Student: What is the target, and how does the starting design sit on it?

Tutor: The target is FabZ, a 3-hydroxyacyl-[acyl-carrier-protein] dehydratase from Planctomycetaceae, and the design is a 67-residue minibinder. All structures and outcomes here are computed, not measured.

Target: MPAEPLFDYKRFNYDKPLYDLNEIRKMNAQRHEMEQLSGIVWIDEAQQGIIGFRDYTDDEFWIKGHMPGFPLLPGVLLCESAAQLAAFFVRKHNLLKAGDFMGFGGMDEIRFRQAVFPPNRVIFIAKGIRIRPRVVAQFRIQAYVNDTLAMEGSLLGVPISRKENL

Starting binder: MTIEELYKNDPELQKLAAEFREAIEKNDSTEDEKYDKFEKAIKDKGILLTEKENVDGFFEIMDKLEQ

Modelled complex:
């Protein structure tokens, strides 16, 4: 049976996101080549849900080297995009101390189900499973390309403090 | 060492947990402060919340304290 999406992601207009890249930059610290979200179309605190997307072009930093003559999205960048989506959720809902980032604490049961080739749009879905403010956040994550599951698994976010890392 | 083993045998953590529990029971405005202090003490004693067993144990301890 095909995997069920965590939330109905098809009902949104991805050309008019709820939060565009400028709004994402207010919440997320990633810049330049590490900006792995193009927009967010839905967020709901009560359901602990968030949906976003990334539009990949022929100008991505990995195209030349991954793989030469055969551009293929590195699977781990799907995980990075999902983490940036979860980080937006935790920042938006004040679940981090001022000055902290959400870092990767771990990933579990990650499966890559479909190769992604540029240009393309990938939809990212994150659902909070268990969250303790300022301590730890656990999410179920999915990525969809052309209505097909491309990646799924779980991620664990933990705070990284600027003061302790300077 | 697991977080459960540490918590069971560490009087400082048991004291901080009791202070957090008391703040909850009294609806005290210091609840978040006590929560943060307890979590910090766990981390300072070397518990890695990147380990699944410790994450599960932390949630279980916190759930009991909030009952």
């Amino acid at each position: 049976m095909p995997a069920e999406p965590l939330f109905d992601y098809k009902r949104f207009n991805y050309d008019k996101p709820l939060y565009d890249l400028n709004e994402i930059r207010k919440m997320n610290a990633q810049r330049h080549e590490m900006e792995q979200l193009s927009g967010i179309v839905w967020i709901d605190e009560a359901q602990q849900g968030i949906i976003g997307f990334r539009d990949y072009t022929d100008d991505e930093f990995w195209i030349k080297g991954h793989m030469p003559g055969f551009p293929l999205l590195p699977g781990v960048l799907l995980c990075e995009s999902a983490a940036q989506l979860a980080a937006f959720f935790v920042r938006k809902h004040n679940l981090l101390k001022a000055g902290d980032f959400m870092g990767f604490g771990g990933m579990d049961e990650i499966r890559f189900r479909q190769a992604v080739f540029p240009p393309n749009r990938v939809i990212f879905i994150a659902k909070g499973i268990r969250i303790r403010p300022r301590v730890v956040a656990q999410f179920r994550i999915q990525a969809y390309v052309n209505d097909t599951l491309a990646m799924e698994g779980s991620l664990l976010g933990v705070p990284i403090s600027r003061k302790e890392n300077l | 060492m697991t977080i459960e083993e540490l918590y069971k045998n560490d009087p400082e953590l048991q004291k901080l947990a009791a202070e957090f529990r008391e703040a909850i029971e009294k609806n005290d405005s210091t609840e978040d402060e006590k929560y943060d202090k307890f979590e910090k003490a766990i981390k300072d004693k070397g518990i890695l919340l990147t380990e699944k067993e410790n994450v599960d144990g932390f949630f279980e301890i916190m759930d009991k304290l909030e009952q």

The binder's helices 3 and 4 and the loop between them lie against the target's strands and a neighboring loop. Binder residues Y35, F58 and F59 cover the target's stretch from R130 to V136, while acidic side chains pair with its R130, R132 and R134. This design is our first parent sequence.

Student: The binder's D36 pairs with the target's R134, and F59 rests on its R130, I131, R132 and V136. In which direction does D36Y/F59Y push predicted binding?

Tutor: Sharply downward. No reliable binding mode emerges. Losing a salt bridge could be responsible, as could putting a hydroxyl into a greasy contact.

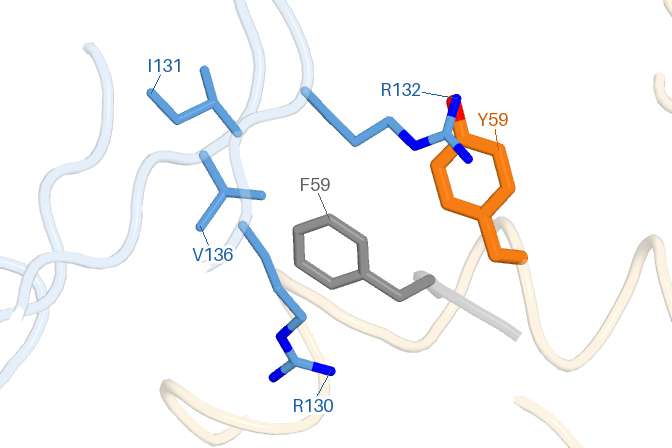
F59Y beside target R130, I131, R132 and V136, with the old side chain gray, the new one orange and the target's residues blue. Only one of the repeated predictions is pictured each time, with dashes for its possible hydrogen bonds; the discussion ignores those that don't recur across predictions.

Student: D56 and E66 form salt bridges with the target's R130 and R132, respectively. Is D56N/E66R predicted to be better, worse or a tie?

Tutor: Far worse, with no dependable placement. Two negative charges disappear and a positive one arrives, which probably suits this arginine-rich surface badly.

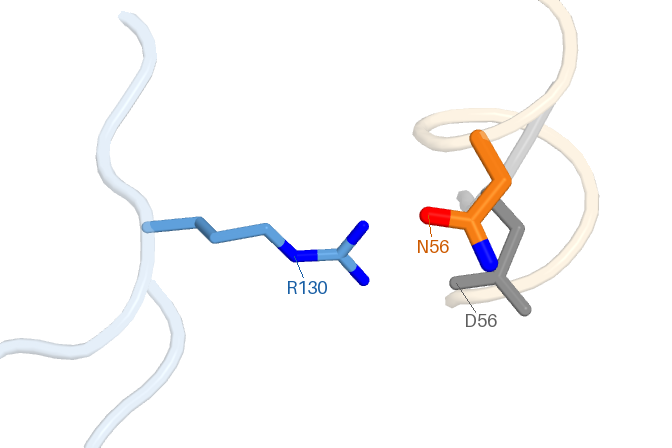
D56N beside target R130.

Student: Y35 lies against the target's R132, R134 and V135 and hydrogen-bonds to its P133 backbone. T50 touches target G105 and V158. Is Y35S/T50G modelled as tighter or looser than the parent sequence?

Tutor: Looser, and its position is uncertain. Both side chains shrink, presumably giving up contact surface.

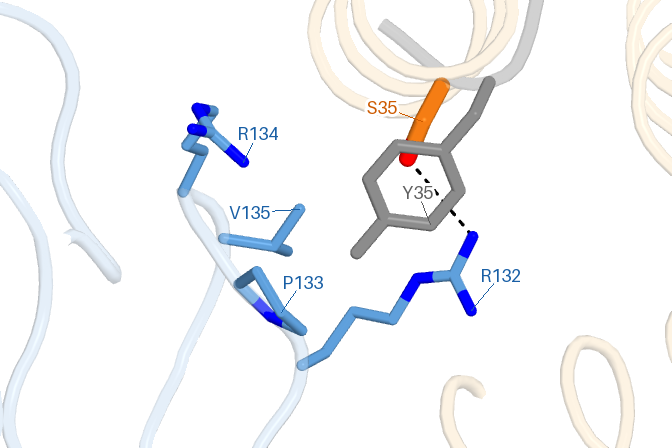
Y35S with target R132, P133, R134 and V135.

Student: R21 and I24, in helix 2, have no consistent hold on the target. Which way does R21Q/I24A move predicted binding?

Tutor: Upward, so this becomes the parent sequence. Q21 hydrogen-bonds to the target's R132, which A24 grazes and F20 now leans on. E31 pairs with target R134, and D32 reaches target K97. Meanwhile Y35 loses its P133 bond and R134 contact, and D36 its bridge to R134. Removing a positive charge and some bulk may let helix 2 approach R132, though neither mutation is tested alone.

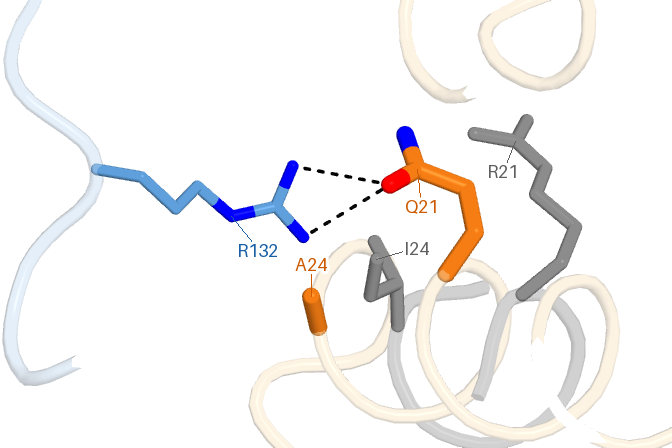
R21Q/I24A near target R132.

Student: F20 now rests on the target's R132, and V55 on its V136 and L156. How does the prediction rate F20W/V55E?

Tutor: Much worse, without a settled pose. A carboxylate against two hydrophobic side chains is probably costly, and the larger ring may not fit either.

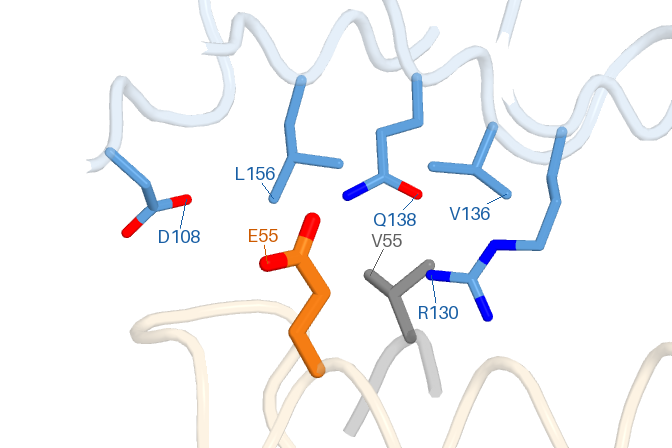
V55E among target D108, R130, V136, Q138 and L156.

Student: Both F20 and Q21 contact the target's R132. Should we expect F20Y/Q21R to bind more tightly or more loosely?

Tutor: More loosely. Neither new residue keeps that contact, and helix 3 returns toward its starting arrangement: Y35 bonds to target P133 and D36 to target R134, while the links to K97 and E31's bridge vanish. The restored arginine may repel R132, though the tyrosine could also contribute.

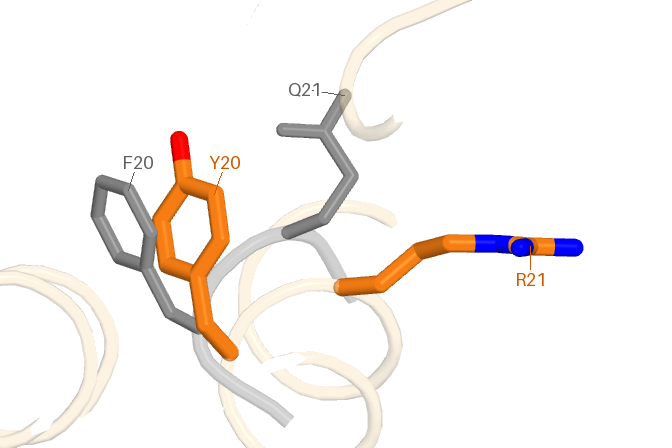
F20Y/Q21R, with no target residue near enough to draw.

Student: D56 pairs with the target's R130, next to F59's patch from R130 to V136. Where does D56I/F59L send predicted binding?

Tutor: Steeply down, and the binder finds no convincing seat. Isoleucine cannot form the salt bridge, and leucine likely covers less than the flat ring does.

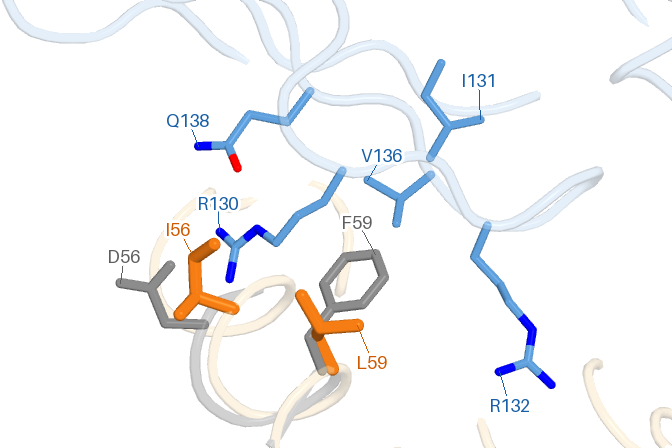
D56I/F59L with target R130, I131, R132, V136 and Q138.

Student: A24 only grazes the target's R132, and T50 sits against its G105. Better, worse or tied for A24E/T50Y in the prediction?

Tutor: Worse by a wide margin, with the pose unresolved. Tyrosine may be too big where the loop approaches the target's strand, but the glutamate's share is unknown.

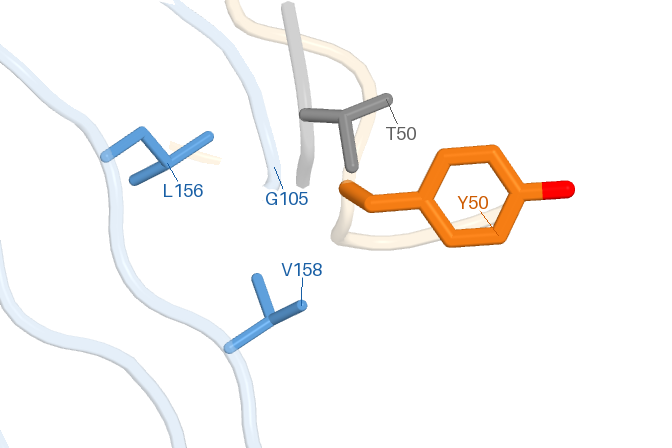
T50Y near target G105, L156 and V158.

Student: E4, in helix 1, makes no regular target contact, and E51, in the loop, brushes the target's L156. Is E4L/E51D a tighter or looser binder in the model?

Tutor: Tighter, and it becomes the parent sequence. L4 stays off the interface and D51 still only brushes L156, so the contacts do not explain the gain.

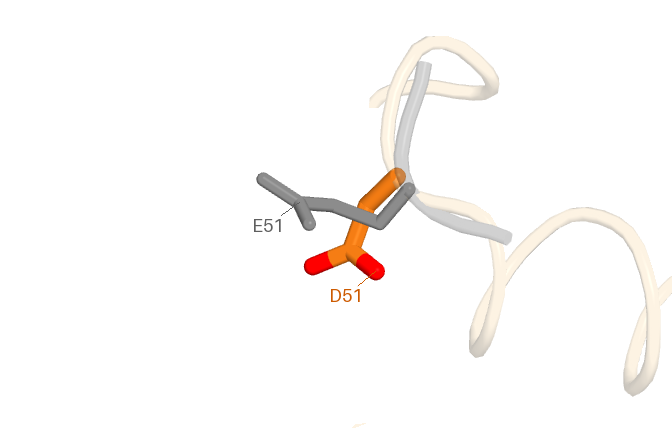
E51D, with no target residue within drawing range.

Student: F20 leans on the target's R132, and F59 on its R130, R132 and V136. What does F20D/F59W do to predicted binding?

Tutor: It lowers it. D20 forms a salt bridge with R132, and W59 keeps the patch, adding target I131 and a hydrogen bond to target Q138. However, the bridges from E31 to R134 and from D56 to R130 are lost. The larger ring may displace its neighbors, or the F20 ring may be missed. New contacts need not bring a net gain.

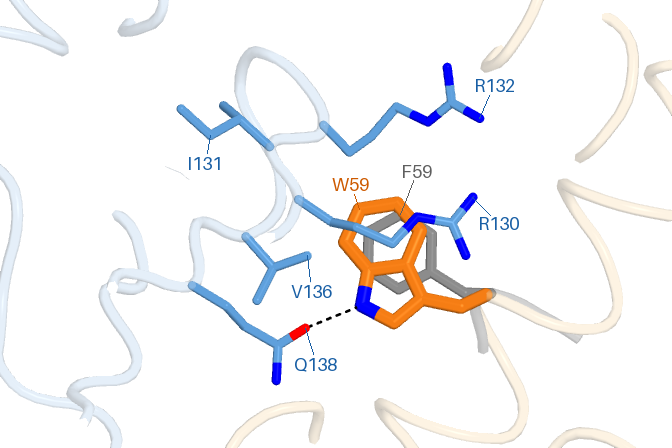
F59W with target R130, I131, R132, V136 and Q138.

Student: D32 touches the target's K97 and forms a salt bridge with its R134, while T50 meets its G105 and V158. What is the predicted verdict on D32Y/T50L?

Tutor: Far worse. Y32 only rests against R134, and L50 keeps just V158. V55 reaches target Q138, but the E31 bridge to R134 and the D36 bridge to K97 break. Lost charge and added bulk plausibly unsettle helix 3's hold on these basic residues.

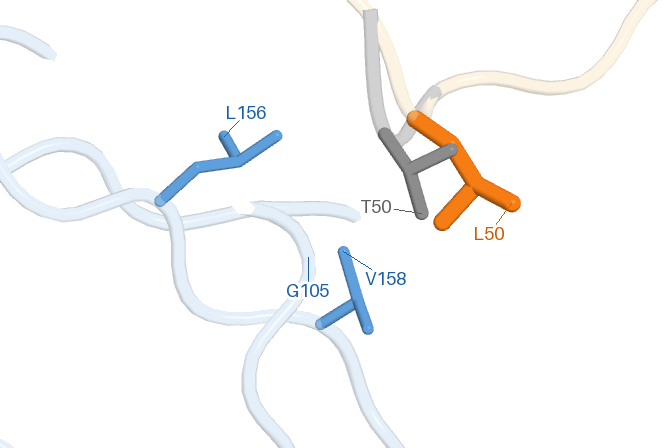
T50L near target G105, L156 and V158.

Student: E25, in helix 2, has no lasting target contact, and D36 pairs with the target's K97. Is E25K/D36E expected to be tighter or looser?

Tutor: Tighter, giving a new parent sequence. E36 keeps the K97 bridge and K25 stays clear of the target. Glutamate's longer reach or greater helix preference might help, but no new contact accounts for it.

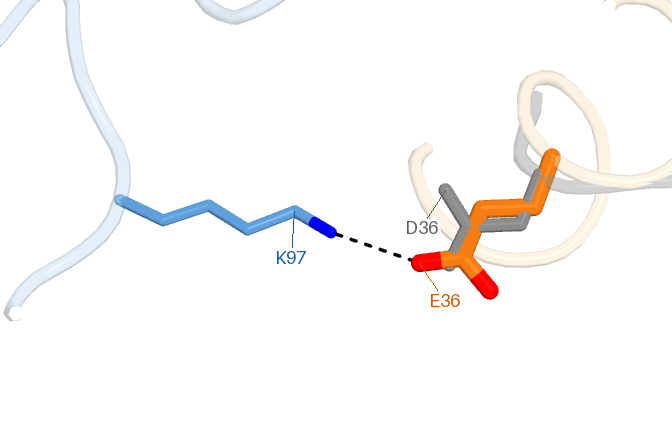
D36E beside target K97.

Student: F58 covers the target's R132 and V135, and F59 its R130, I131, R132 and V136. Which direction does predicted binding take with F58L/F59I?

Tutor: Strongly downward, with no trustworthy pose. Both replacements are hydrophobic, so greasiness alone seems insufficient. Flat rings probably fit better over the arginines and valines.

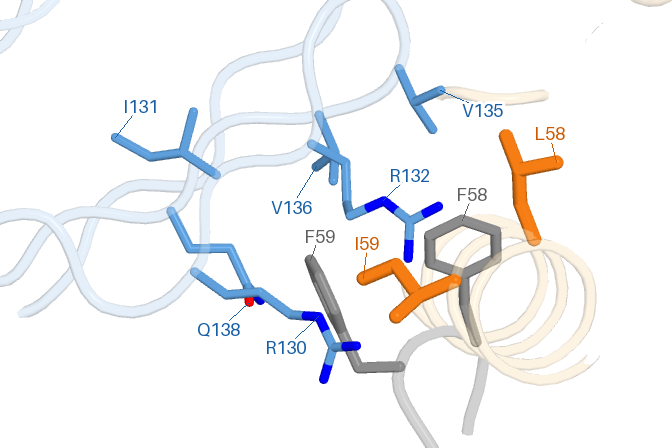
F58L/F59I with target R130, I131, R132, V135, V136 and Q138.

Student: M62 joins F59 against the target's R132. Does F59L/M62N come out better, worse or level in the prediction?

Tutor: Much worse, and the binder cannot be placed reliably. Both mutations remove nonpolar surface around R132, which is a likely cause.

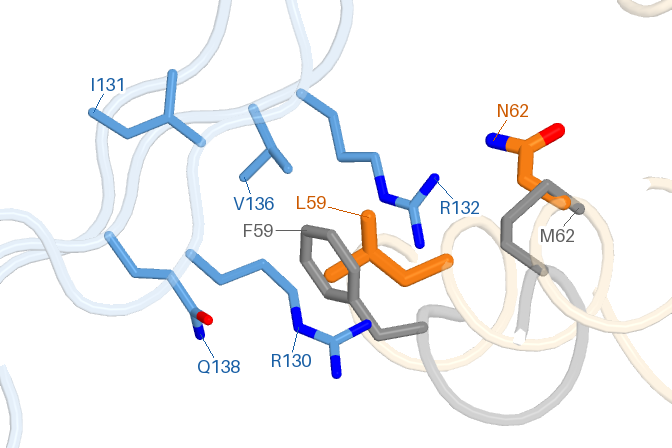
F59L/M62N with target R130, I131, R132, V136 and Q138.

Student: D32 engages the target's K97 and R134, and L49, in the loop, skims its V135, V136, L156 and V158. Is D32S/L49T computed to be tighter or looser?

Tutor: Looser. S32 only brushes K97, and T49 falls out of contact. T50 trades target V158 for L156, and K52 leaves target D108. The missing R134 bridge may matter, as with D32Y, and so may the reduced hydrophobic cover.

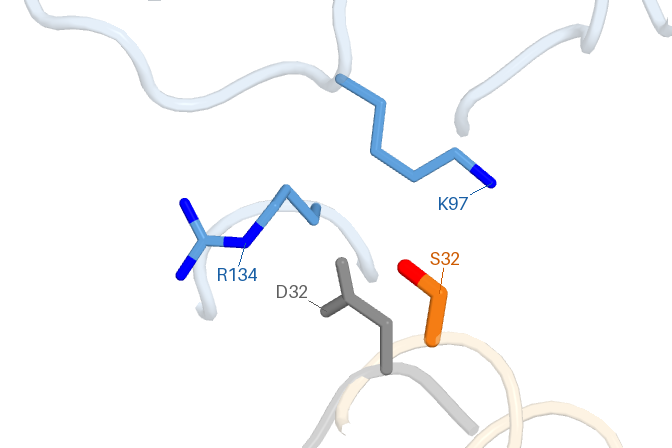
D32S near target K97 and R134.

Student: D51 lightly touches the target's L156, and F59 sits on its patch around R132. How does D51E/F59M shift predicted binding?

Tutor: Far downward, leaving no clear pose. Earlier designs dock with E51, so I suspect mainly the flexible methionine standing in for a rigid ring.

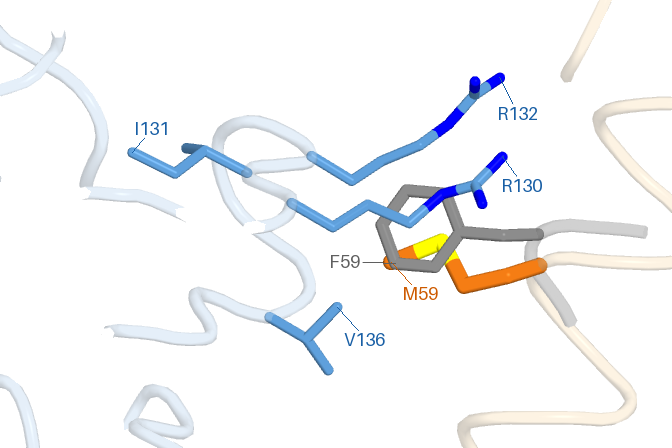
F59M with target R130, I131, R132 and V136.

Student: Take F59 and M62 again, both against the target's R132. Better, worse or a tie for F59L/M62G, as predicted?

Tutor: Far worse, with no credible docking. Glycine removes a side chain and may weaken helix 4. All three candidates containing F59L fall sharply, which suggests the ring matters, although each has a second mutation.

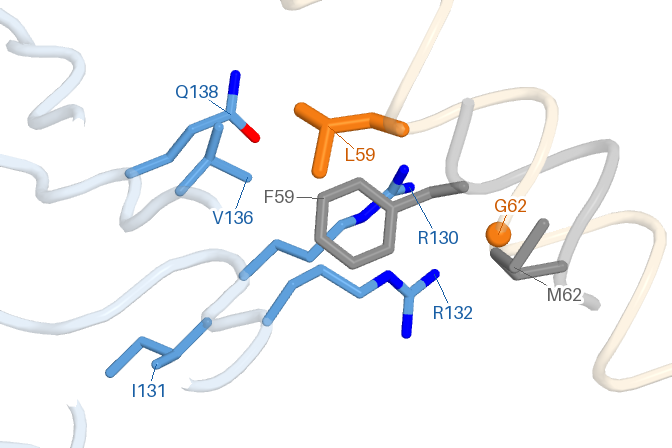
F59L/M62G with target R130, I131, R132, V136 and Q138.

Student: Neither I42, in helix 3, nor L48, in the loop, holds a consistent target contact. Is I42M/L48M modelled as tighter or looser?

Tutor: Tighter, so both are kept. Neither methionine gains a stable target contact, but L49 settles onto the target's V136 and M62 leaves its R132. Altered packing within the binder may reposition the loop.

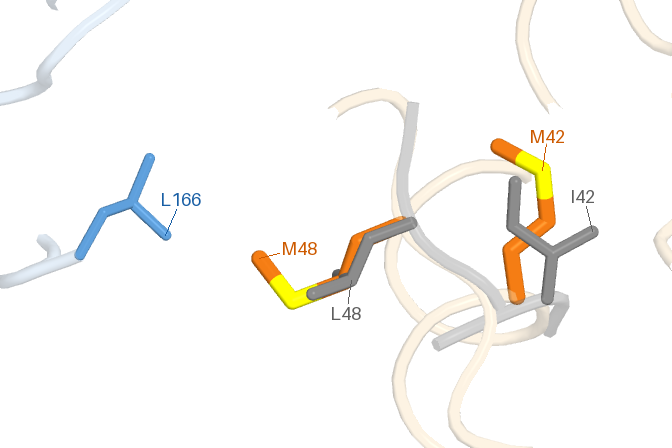
I42M/L48M with target L166.

Student: Which design comes out best overall?

Tutor: That last candidate, which carries E4L/R21Q/I24A/E25K/D36E/I42M/L48M/E51D. It is predicted to bind far better than the starting design, with a confidently modelled interface.

Final binder: MTILELYKNDPELQKLAAEFQEAAKKNDSTEDEKYEKFEKAMKDKGIMLTDKENVDGFFEIMDKLEQ

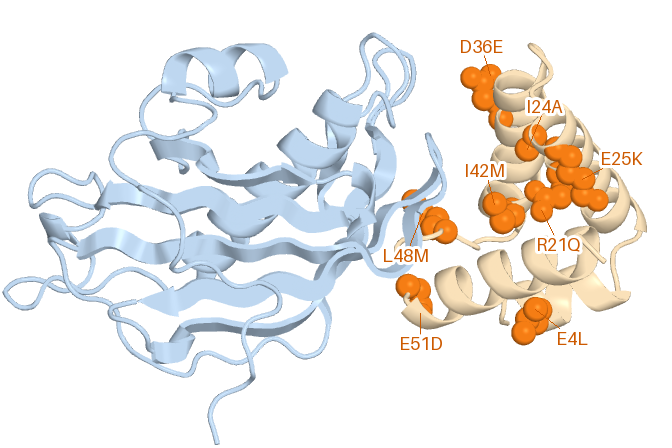
The final complex, with the target pale blue, the binder pale orange and the side chains that differ from the start as orange spheres.

Student: So what does this target want from a binder?

Tutor: The predictions favor aromatic and hydrophobic contacts surrounded by acids. Binder F58 and F59 lie over the target's R130 to V136 stretch, F20 and Q21 meet its R132, and Y35 covers its V135. Hydrophobic L49 and V55 sit on target V136, with V55 also on L156, and a modest threonine at binder position 50 fits against target G105 and V158.

Around these, binder E31 and D32 pair with target R134, E36 with K97, and D56 with R130. Binder K43 pairs with the target's E164, although binder E39 sits close to that same negative charge.

The predictions argue against replacing F59, removing the acids that face basic residues, restoring arginine at binder position 21, charging position 55, or making position 50 much larger or smaller. Every candidate changes two residues, so these single-position lessons remain inferences. The favored mutations leave the aromatic contacts in place and adjust their surroundings.